Researcher: The target is a protein from Actinomycetes annotated as Mucin-1: MNKIPTLFLRDPDDRKRVLPEANPVCQWVLDGEGTPTRKYDGTCVMLDEDGTWWARREVRPGRTRPPGYQPVMTDEVTGKTVGWEPIGQSSYARYHAEALAGLGEQPRSGTYELIGPKINGNPEGVPGHELVAHAEAERLEVPRDLGGLRAWLLAHPQYEGIVWHHPDGRRAKLKHRDFA

The starting binder is this nanobody: QVQLQESGGGLVAAGGSLRLSCAASGNTFNIYAFGWYRQAPGKERELVASILFILIKHYADSVKGRFTISRDNAKNTVYLAMASLKPEDTAVYYCAASKGDPGFEFWGFFPPYDYWGQGTQVTVSS

Co-folded model of the target and the binder:
Amino acid sequence: MNKIPTLFLRDPDDRKRVLPEANPVCQWVLDGEGTPTRKYDGTCVMLDEDGTWWARREVRPGRTRPPGYQPVMTDEVTGKTVGWEPIGQSSYARYHAEALAGLGEQPRSGTYELIGPKINGNPEGVPGHELVAHAEAERLEVPRDLGGLRAWLLAHPQYEGIVWHHPDGRRAKLKHRDFA
Amino acid sequence: QVQLQESGGGLVAAGGSLRLSCAASGNTFNIYAFGWYRQAPGKERELVASILFILIKHYADSVKGRFTISRDNAKNTVYLAMASLKPEDTAVYYCAASKGDPGFEFWGFFPPYDYWGQGTQVTVSS
């Protein structure tokens, strides 16, 4: 399963909010396991082992897949597909090139968040386009209880949220908006 | 439910080659990722190689340039071609797989693997 679960259960009366009750699949976070990192609000791109860059691309049912499209998952209910397209044909191509030019070292293969002034209204508030490797995302020092996390996120409005990474591959997330 | 079956392990002299196979059966729709792990005696299980979306291949530093992961979607099979084998490659090798679901998020090389094989022994003699 590649969906990142939310650390606390959703409020059934207001799905934009969470309850002070752990999602059972995320209890390991409250038990002190896993590493918290900053969740960035941008768009996902990927560098493969052959040195080719790819951009995330959704394709709705009935739409023609773009050239060179590599599907990853099709939702059996909606028919929507998510996958990768070559970066050069993406609407993000220019901004990716700017961010890549700013890197001082050769990037490793992997997934990245592309952030900056032209990405999703610049929620990260940065002056230029940047690539943040998901493997090198900013590590955080945060509480492990709902009240502490709410206070922490409110004190750090620049942060969209937190992602916890377990060594065995499990992940959990919590967003500033979960406390709206 | 997915079953994974490894094959191709055995004893090989240092410098030799082996090719591991892992066949997936059962409900294999939307398997988006395979991984090869190994566990040597007295050590924790470690990732050796992974292949996501047929495109993203990742290797542990200790095997880069010697091991190659590949996937045949028509056969629901993942392979690990191992060359220039060393005694330190001796371990039980496990195949793992994950299926995609709605809300899939692209993050890193370590998906939570839901399905695991029984393992195959690789022994590299000096």

Where does it sit?

Modeller: Its CDR2 and CDR3 loops cover a largely nonpolar surface around target Met46, Val72 and Trp84. CDR3 also reaches target His134, His165 and the N-terminus, while CDR1 lies beside target Met73 and Thr74. Numbering is sequential along each chain. All structures and binding effects here are computed, and none has been tested experimentally.

Researcher: What do the binder substitutions Y32F and K99F do?

Modeller: Tyr32 rests against target Asn2 and Val72, while Lys99 grazes target Met1 and Asn2. The variant underperforms in silico. It has no reliable pose, so contacts cannot explain why, and the starting binder remains the working design.

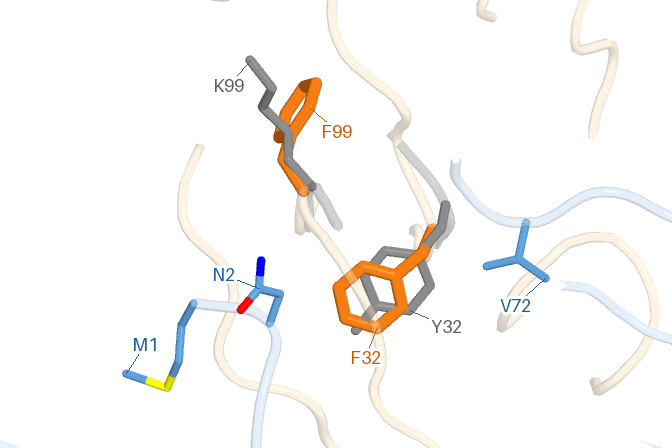
Y32F and K99F near target Met1, Asn2 and Val72, with old side chains gray, new ones orange and target residues blue. These views use one predicted model apiece and draw its polar contacts as dashes; some don't hold up in repeat predictions, and the text doesn't count them.

Researcher: How about L55D with G108A?

Modeller: Leu55 lies against target Met46, Trp54 and Gln70, and Gly108's backbone hydrogen-bonds to target Thr111. This pair underperforms in silico and is dropped. Its placement is uncertain, though burying a charge against methionine and tryptophan is plausibly costly.

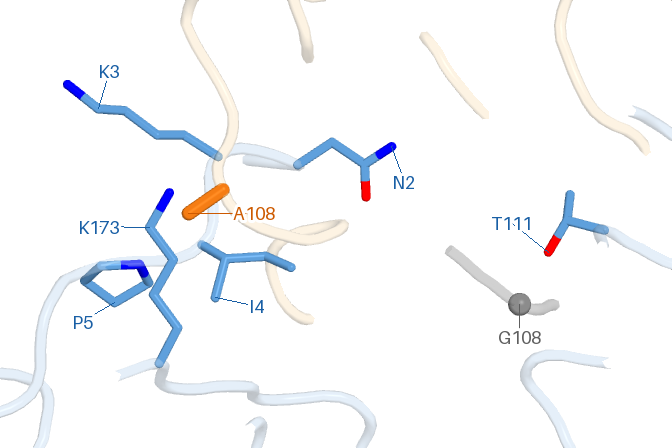
G108A near target Ile4 and Thr111, laid onto the earlier pose.

Researcher: And E105L with F110Y?

Modeller: Glu105 touches target Ile4 and forms a salt bridge with target Lys173; Phe110 brushes target Gly169. In silico, the variant underperforms, so neither is kept. No dependable pose emerges, but leucine cannot make that salt bridge, which may matter.

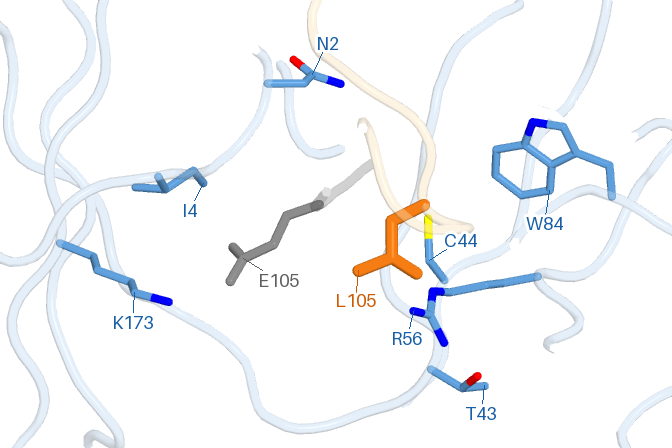
E105L near target Ile4 and Lys173, laid onto the earlier pose.

Researcher: What happens with L55I and K99Y?

Modeller: Leu55 sits by target Met46 and Trp54, and Lys99 hardly reaches the target. This variant outperforms the start in silico and becomes the working design. Ile55 meets target Met46, Asp48 and Trp54, while Tyr99 finds no steady partner. The pose shifts: binder Pro102 gains a backbone hydrogen bond to target Arg171, and binder Glu105 loses its salt bridge. Isoleucine probably suits the nonpolar patch, but neither substitution can be credited alone.

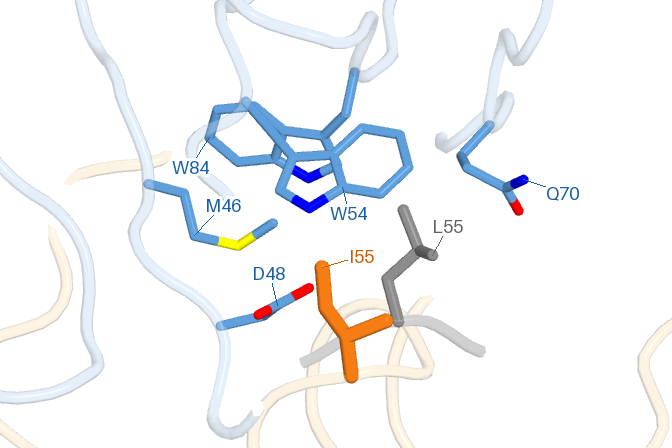
L55I beside target Met46, Asp48 and Trp54.

Researcher: What about F104W and P111N in CDR3?

Modeller: Phe104 now nestles among target Arg56, Val72, Val82 and Trp84, and Pro111 skims target Asp168 and Gly169. The pair underperforms heavily in silico and is discarded. The pose is unresolved; tryptophan may be too bulky, or the loop may need proline's rigidity.

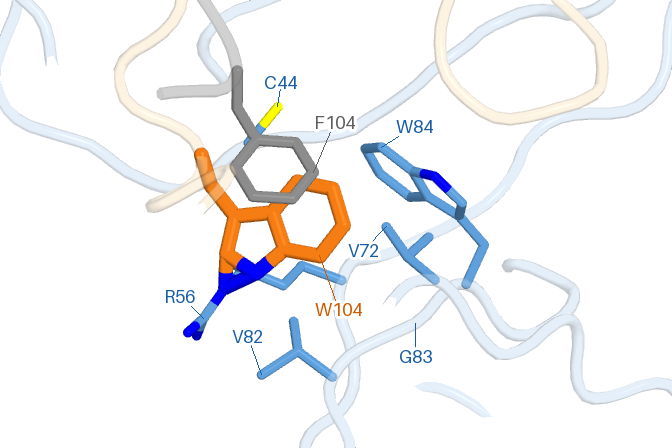
F104W among target Arg56, Val72, Val82 and Trp84.

Researcher: Suppose we take F106L with W107F?

Modeller: Phe106 contacts target Arg171, and its backbone hydrogen-bonds to target Thr111. Trp107 touches target Thr35, Ala135 and His165, hydrogen-bonding to Ala135's backbone. The working design stays, because the variant underperforms by far in silico. With no trustworthy pose, shrinking two neighboring aromatics is only a possible cause.

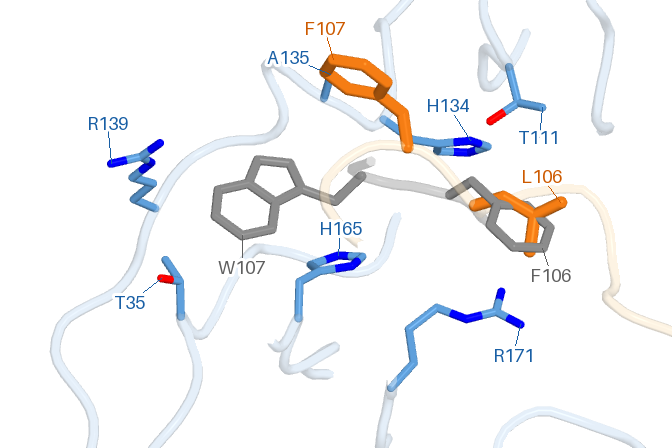
W107F and F106L near target Ala135, His165 and Arg171, laid onto the earlier pose.

Researcher: How do F29W and P111R fare?

Modeller: Phe29 leans on target Thr74, and Pro111 lies at the edge of target Asp168 and Gly169. They underperform badly in silico and are set aside. The binder cannot be placed reliably. Both replacements of Pro111 accompany large losses, hinting that it shapes the loop, though neither comes alone.

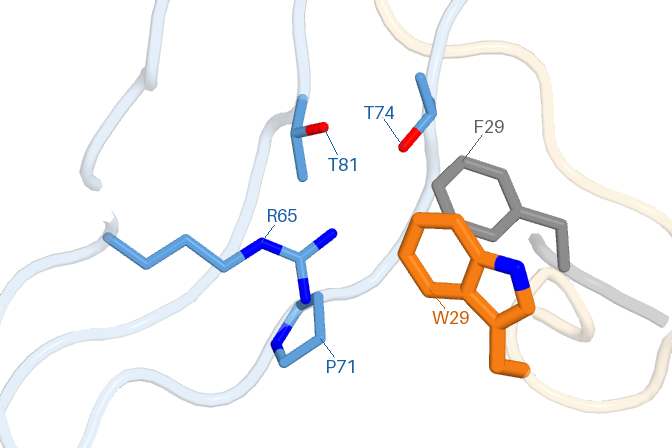
F29W near target Pro71 and Thr74.

Researcher: And F53L with I54T in CDR2?

Modeller: Phe53 covers target Met46, Val72 and Trp84, while Ile54 meets target Gln70. Together they underperform sharply in silico, so both are dropped. There is no credible pose to inspect, but both reduce nonpolar surface, which this patch probably needs.

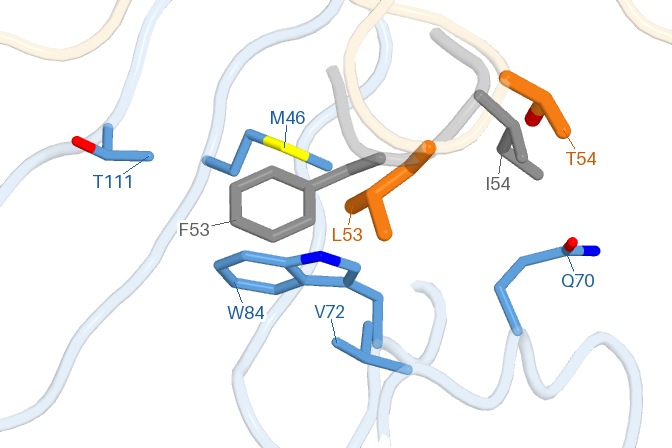
F53L and I54T near target Met46, Gln70 and Trp84, laid onto the earlier pose.

Researcher: What of Y32F with F53W?

Modeller: Tyr32 only grazes target Val72, and Phe53 has those same three nonpolar partners. This variant underperforms by a wide margin in silico and is not kept. Its pose is uncertain too. Position 53 may need phenylalanine's particular size, although Y32F could also contribute.

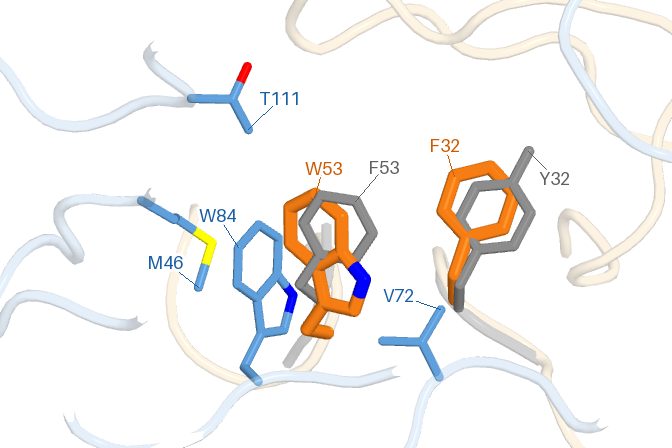
F53W and Y32F near target Val72 and Trp84, laid onto the earlier pose.

Researcher: What follows from F29L and D101E?

Modeller: Phe29 touches target Thr74, and Asp101 fits against target Asn2, Lys3 and Met73. In silico the pair underperforms severely, leaving the working design unchanged. Although glutamate preserves the charge, no convincing pose appears, and the cause stays open.

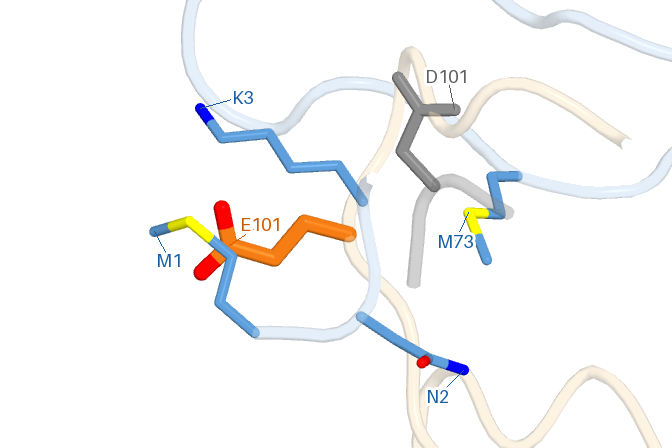
D101E near target Asn2, Lys3 and Met73.

Researcher: How about N30K with I55G?

Modeller: Asn30 contacts target Met73 and hydrogen-bonds to the backbone of target Thr74. Ile55 sits against target Met46, Asp48 and Trp54. The variant underperforms greatly in silico and is dropped. It lacks a settled pose, but glycine removes the side chain altogether, presumably leaving that patch uncovered.

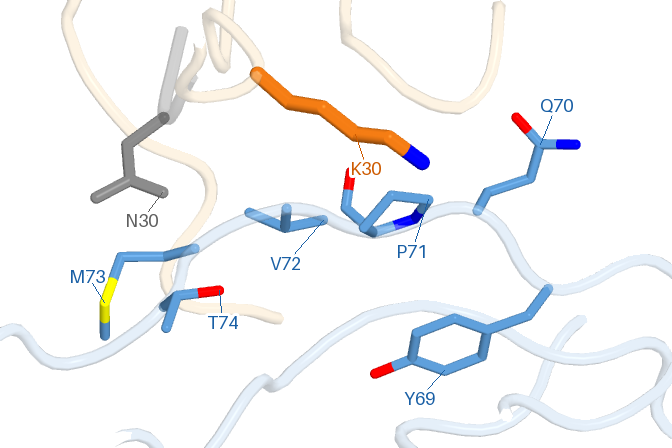
N30K near target Met73 and Thr74, laid onto the earlier pose.

Researcher: And I56L with F110R?

Modeller: Ile56 touches target Met46 and Gly110, while Phe110 skirts target Pro167, Asp168 and Gly169. The combination outperforms the working design in silico and replaces it. Leu56 keeps the Met46 contact, Arg110 settles against Asp168, and binder Phe53 trades Met46 for target Thr111. A positive side chain plausibly suits that acidic spot, though its contribution is not isolated.

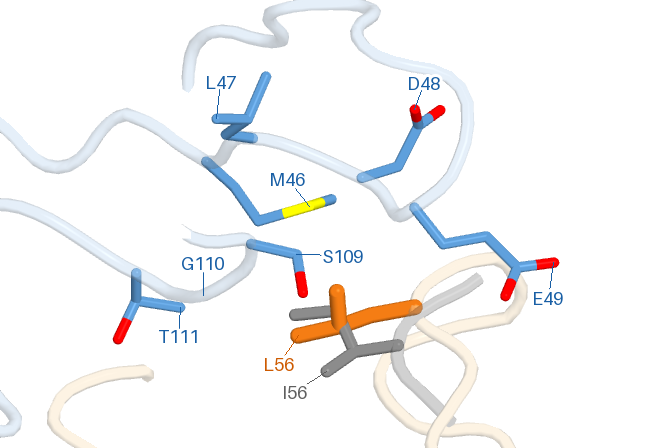
I56L near target Met46 and Gly110.

Researcher: What do F29L and N30Y do in CDR1?

Modeller: Phe29 lies against target Thr74 and Glu76, and Asn30 still holds target Met73 and the Thr74 backbone. This variant underperforms in silico and is not adopted. Tyr30 adds contacts with target Met1 and Glu76, but Leu29 loses Thr74, and binder Trp107 loses its hydrogen bond to target Ala135. Local gains may be offset by a poorer fit elsewhere.

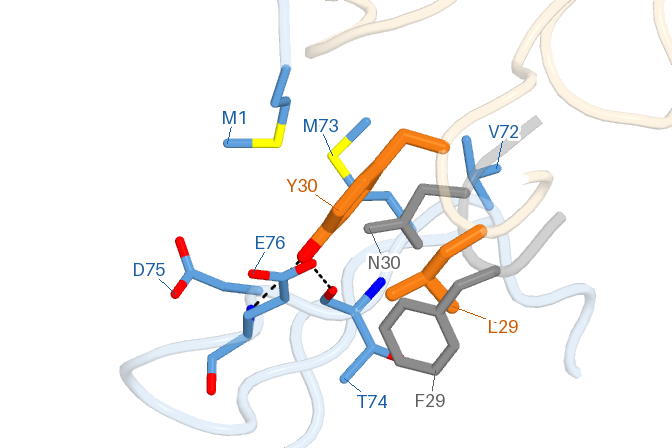
N30Y and F29L near target Met73, Thr74 and Glu76.

Researcher: What about Y99K with F104N?

Modeller: Tyr99 now hydrogen-bonds to target Glu76. Phe104 fills the pocket of target Arg56, Val72, Val82 and Trp84, with a backbone hydrogen bond to target Thr111. The pair underperforms steeply in silico and is discarded. Lys99 just brushes target Asn2, and Asn104 makes only a hydrogen bond to Arg56. That probably cannot repay the lost nonpolar packing.

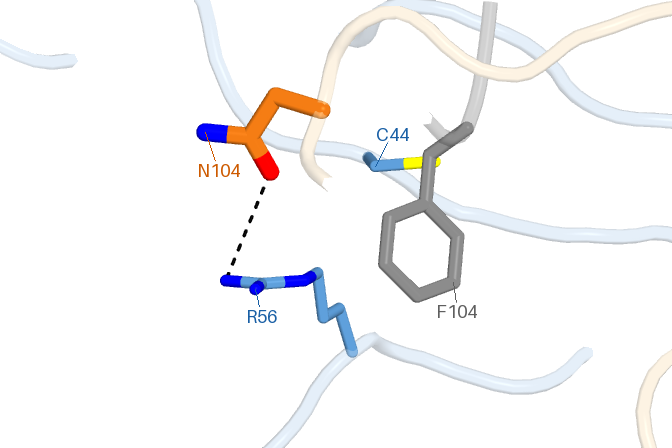
F104N near target Cys44 and Arg56, with the old binder laid onto the new pose.

Researcher: And Y99K with W107Y?

Modeller: Tyr99 has its bond to target Glu76, and Trp107 contacts target Thr35, Ala135 and His165. This variant outperforms the working design in silico, and both substitutions carry forward. Lys99 again scarcely reaches the target. Tyr107 lies against target His134 and His165, and binder Phe109 gains His165, so the smaller polar ring may fit the histidines better. Since Y99K is tolerated here, F104N is the likelier cause of the previous loss.

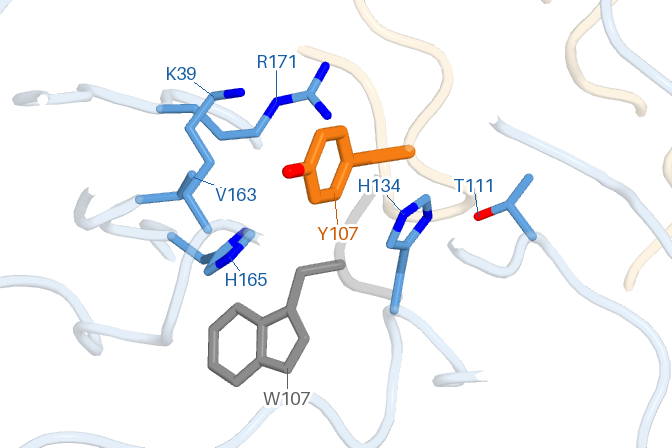
W107Y near target His134 and His165, with the old binder laid onto the new pose.

Researcher: How do Y32W and F104L turn out?

Modeller: Tyr32 touches target Met73. In this model Phe104 lies outside the pocket, against target Asn2 and Met73. In silico the pair outperforms the working design and takes its place. Trp32 only grazes target Val72, while Leu104 sits among target Arg56, Val72, Val82 and Trp84. Compact leucine may seat more readily there, though Trp32 could help indirectly.

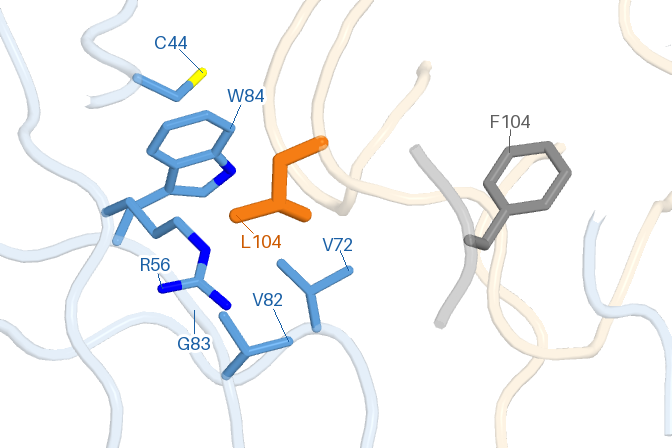
F104L among target Arg56, Val72, Val82 and Trp84, with the old binder laid onto the new pose.

Researcher: What about L104F with P112G?

Modeller: Leu104 occupies that pocket, and Pro112 rests on target Gly169. The variant underperforms markedly in silico and is dropped. Phe104 keeps the pocket contacts and adds target Cys44, but Gly112 nearly loses Gly169, and binder Phe53 loses target Val72. The ring may displace its neighbors, or glycine may loosen the loop.

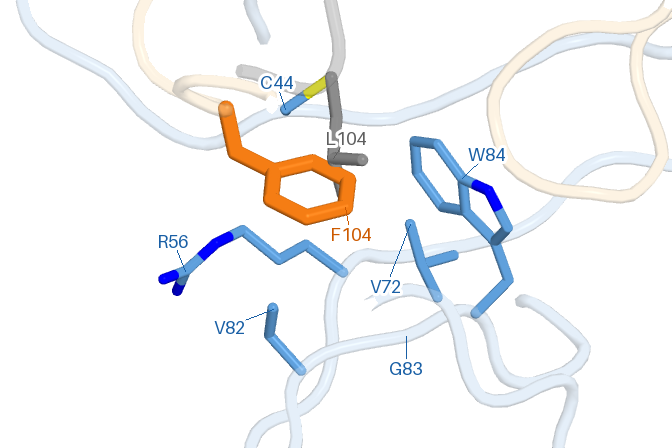
L104F among target Cys44, Arg56, Val72 and Trp84.

Researcher: And Y59L with L104P?

Modeller: Tyr59 lightly touches target Glu49, and Leu104 is in its pocket. These underperform drastically in silico, so the working design stands. Leu59 has no steady partner. Pro104 gives up leucine's contacts for target Cys44 and a backbone hydrogen bond to target His134. The pose shifts, and binder Phe53 loses its backbone bond to target Trp84. Proline probably reshapes the loop and underfills the pocket.

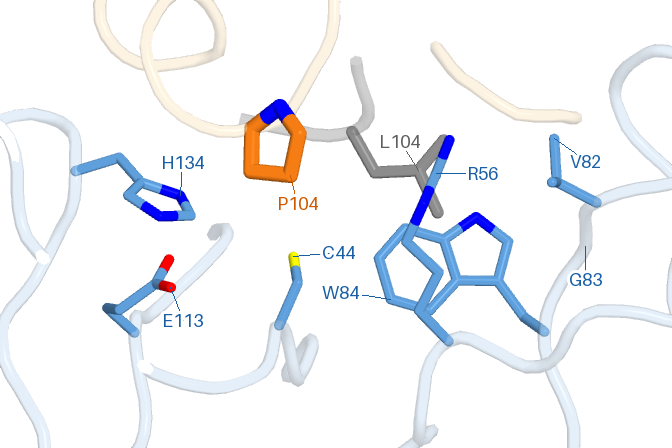
L104P near target Cys44, Trp84 and His134.

Researcher: Which design is best overall?

Modeller: The one carrying Y32W, L55I, I56L, F104L, W107Y and F110R, with Lys99 restored. It far outperforms the start in silico, and its interface is confidently predicted. Its sequence is: QVQLQESGGGLVAAGGSLRLSCAASGNTFNIWAFGWYRQAPGKERELVASILFIILKHYADSVKGRFTISRDNAKNTVYLAMASLKPEDTAVYYCAASKGDPGLEFYGFRPPYDYWGQGTQVTVSS

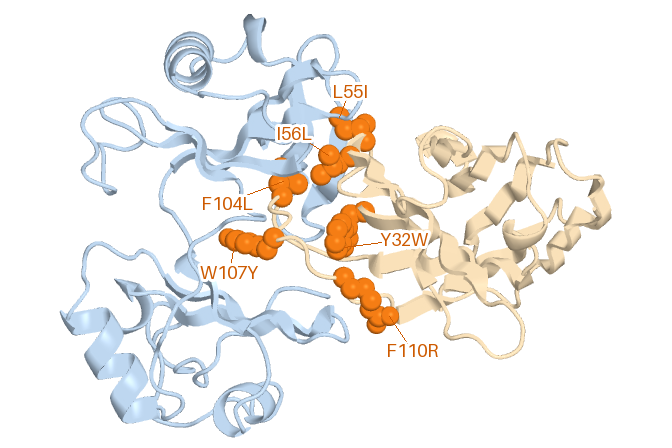
The final complex, with the target pale blue, the binder pale orange and side chains differing from the start as orange spheres.

Researcher: So what does this target want from a binder?

Modeller: The predictions favor a nonpolar core: binder Phe53, Ile55 and Leu56 across target Val72, Trp84, Trp54 and Met46, with Leu104 in the pocket beside target Val82. They favor binder aromatics Tyr107 and Phe109 against target His165, and the backbone of binder Phe106 bonded to target Thr111 and Ala135.

Around the rim, binder Phe29 and Asn30 hold target Thr74. Charges pair binder Lys57 with target Glu49, Arg110 with target Asp168, and Glu105 with target Lys39, despite target Glu113 nearby.

The predictions disfavor aspartate or glycine at binder position 55, resizing Phe53, putting asparagine, proline or tryptophan at 104, and replacing binder Pro111 or Pro112. Because substitutions always come in pairs, each preference remains an inference.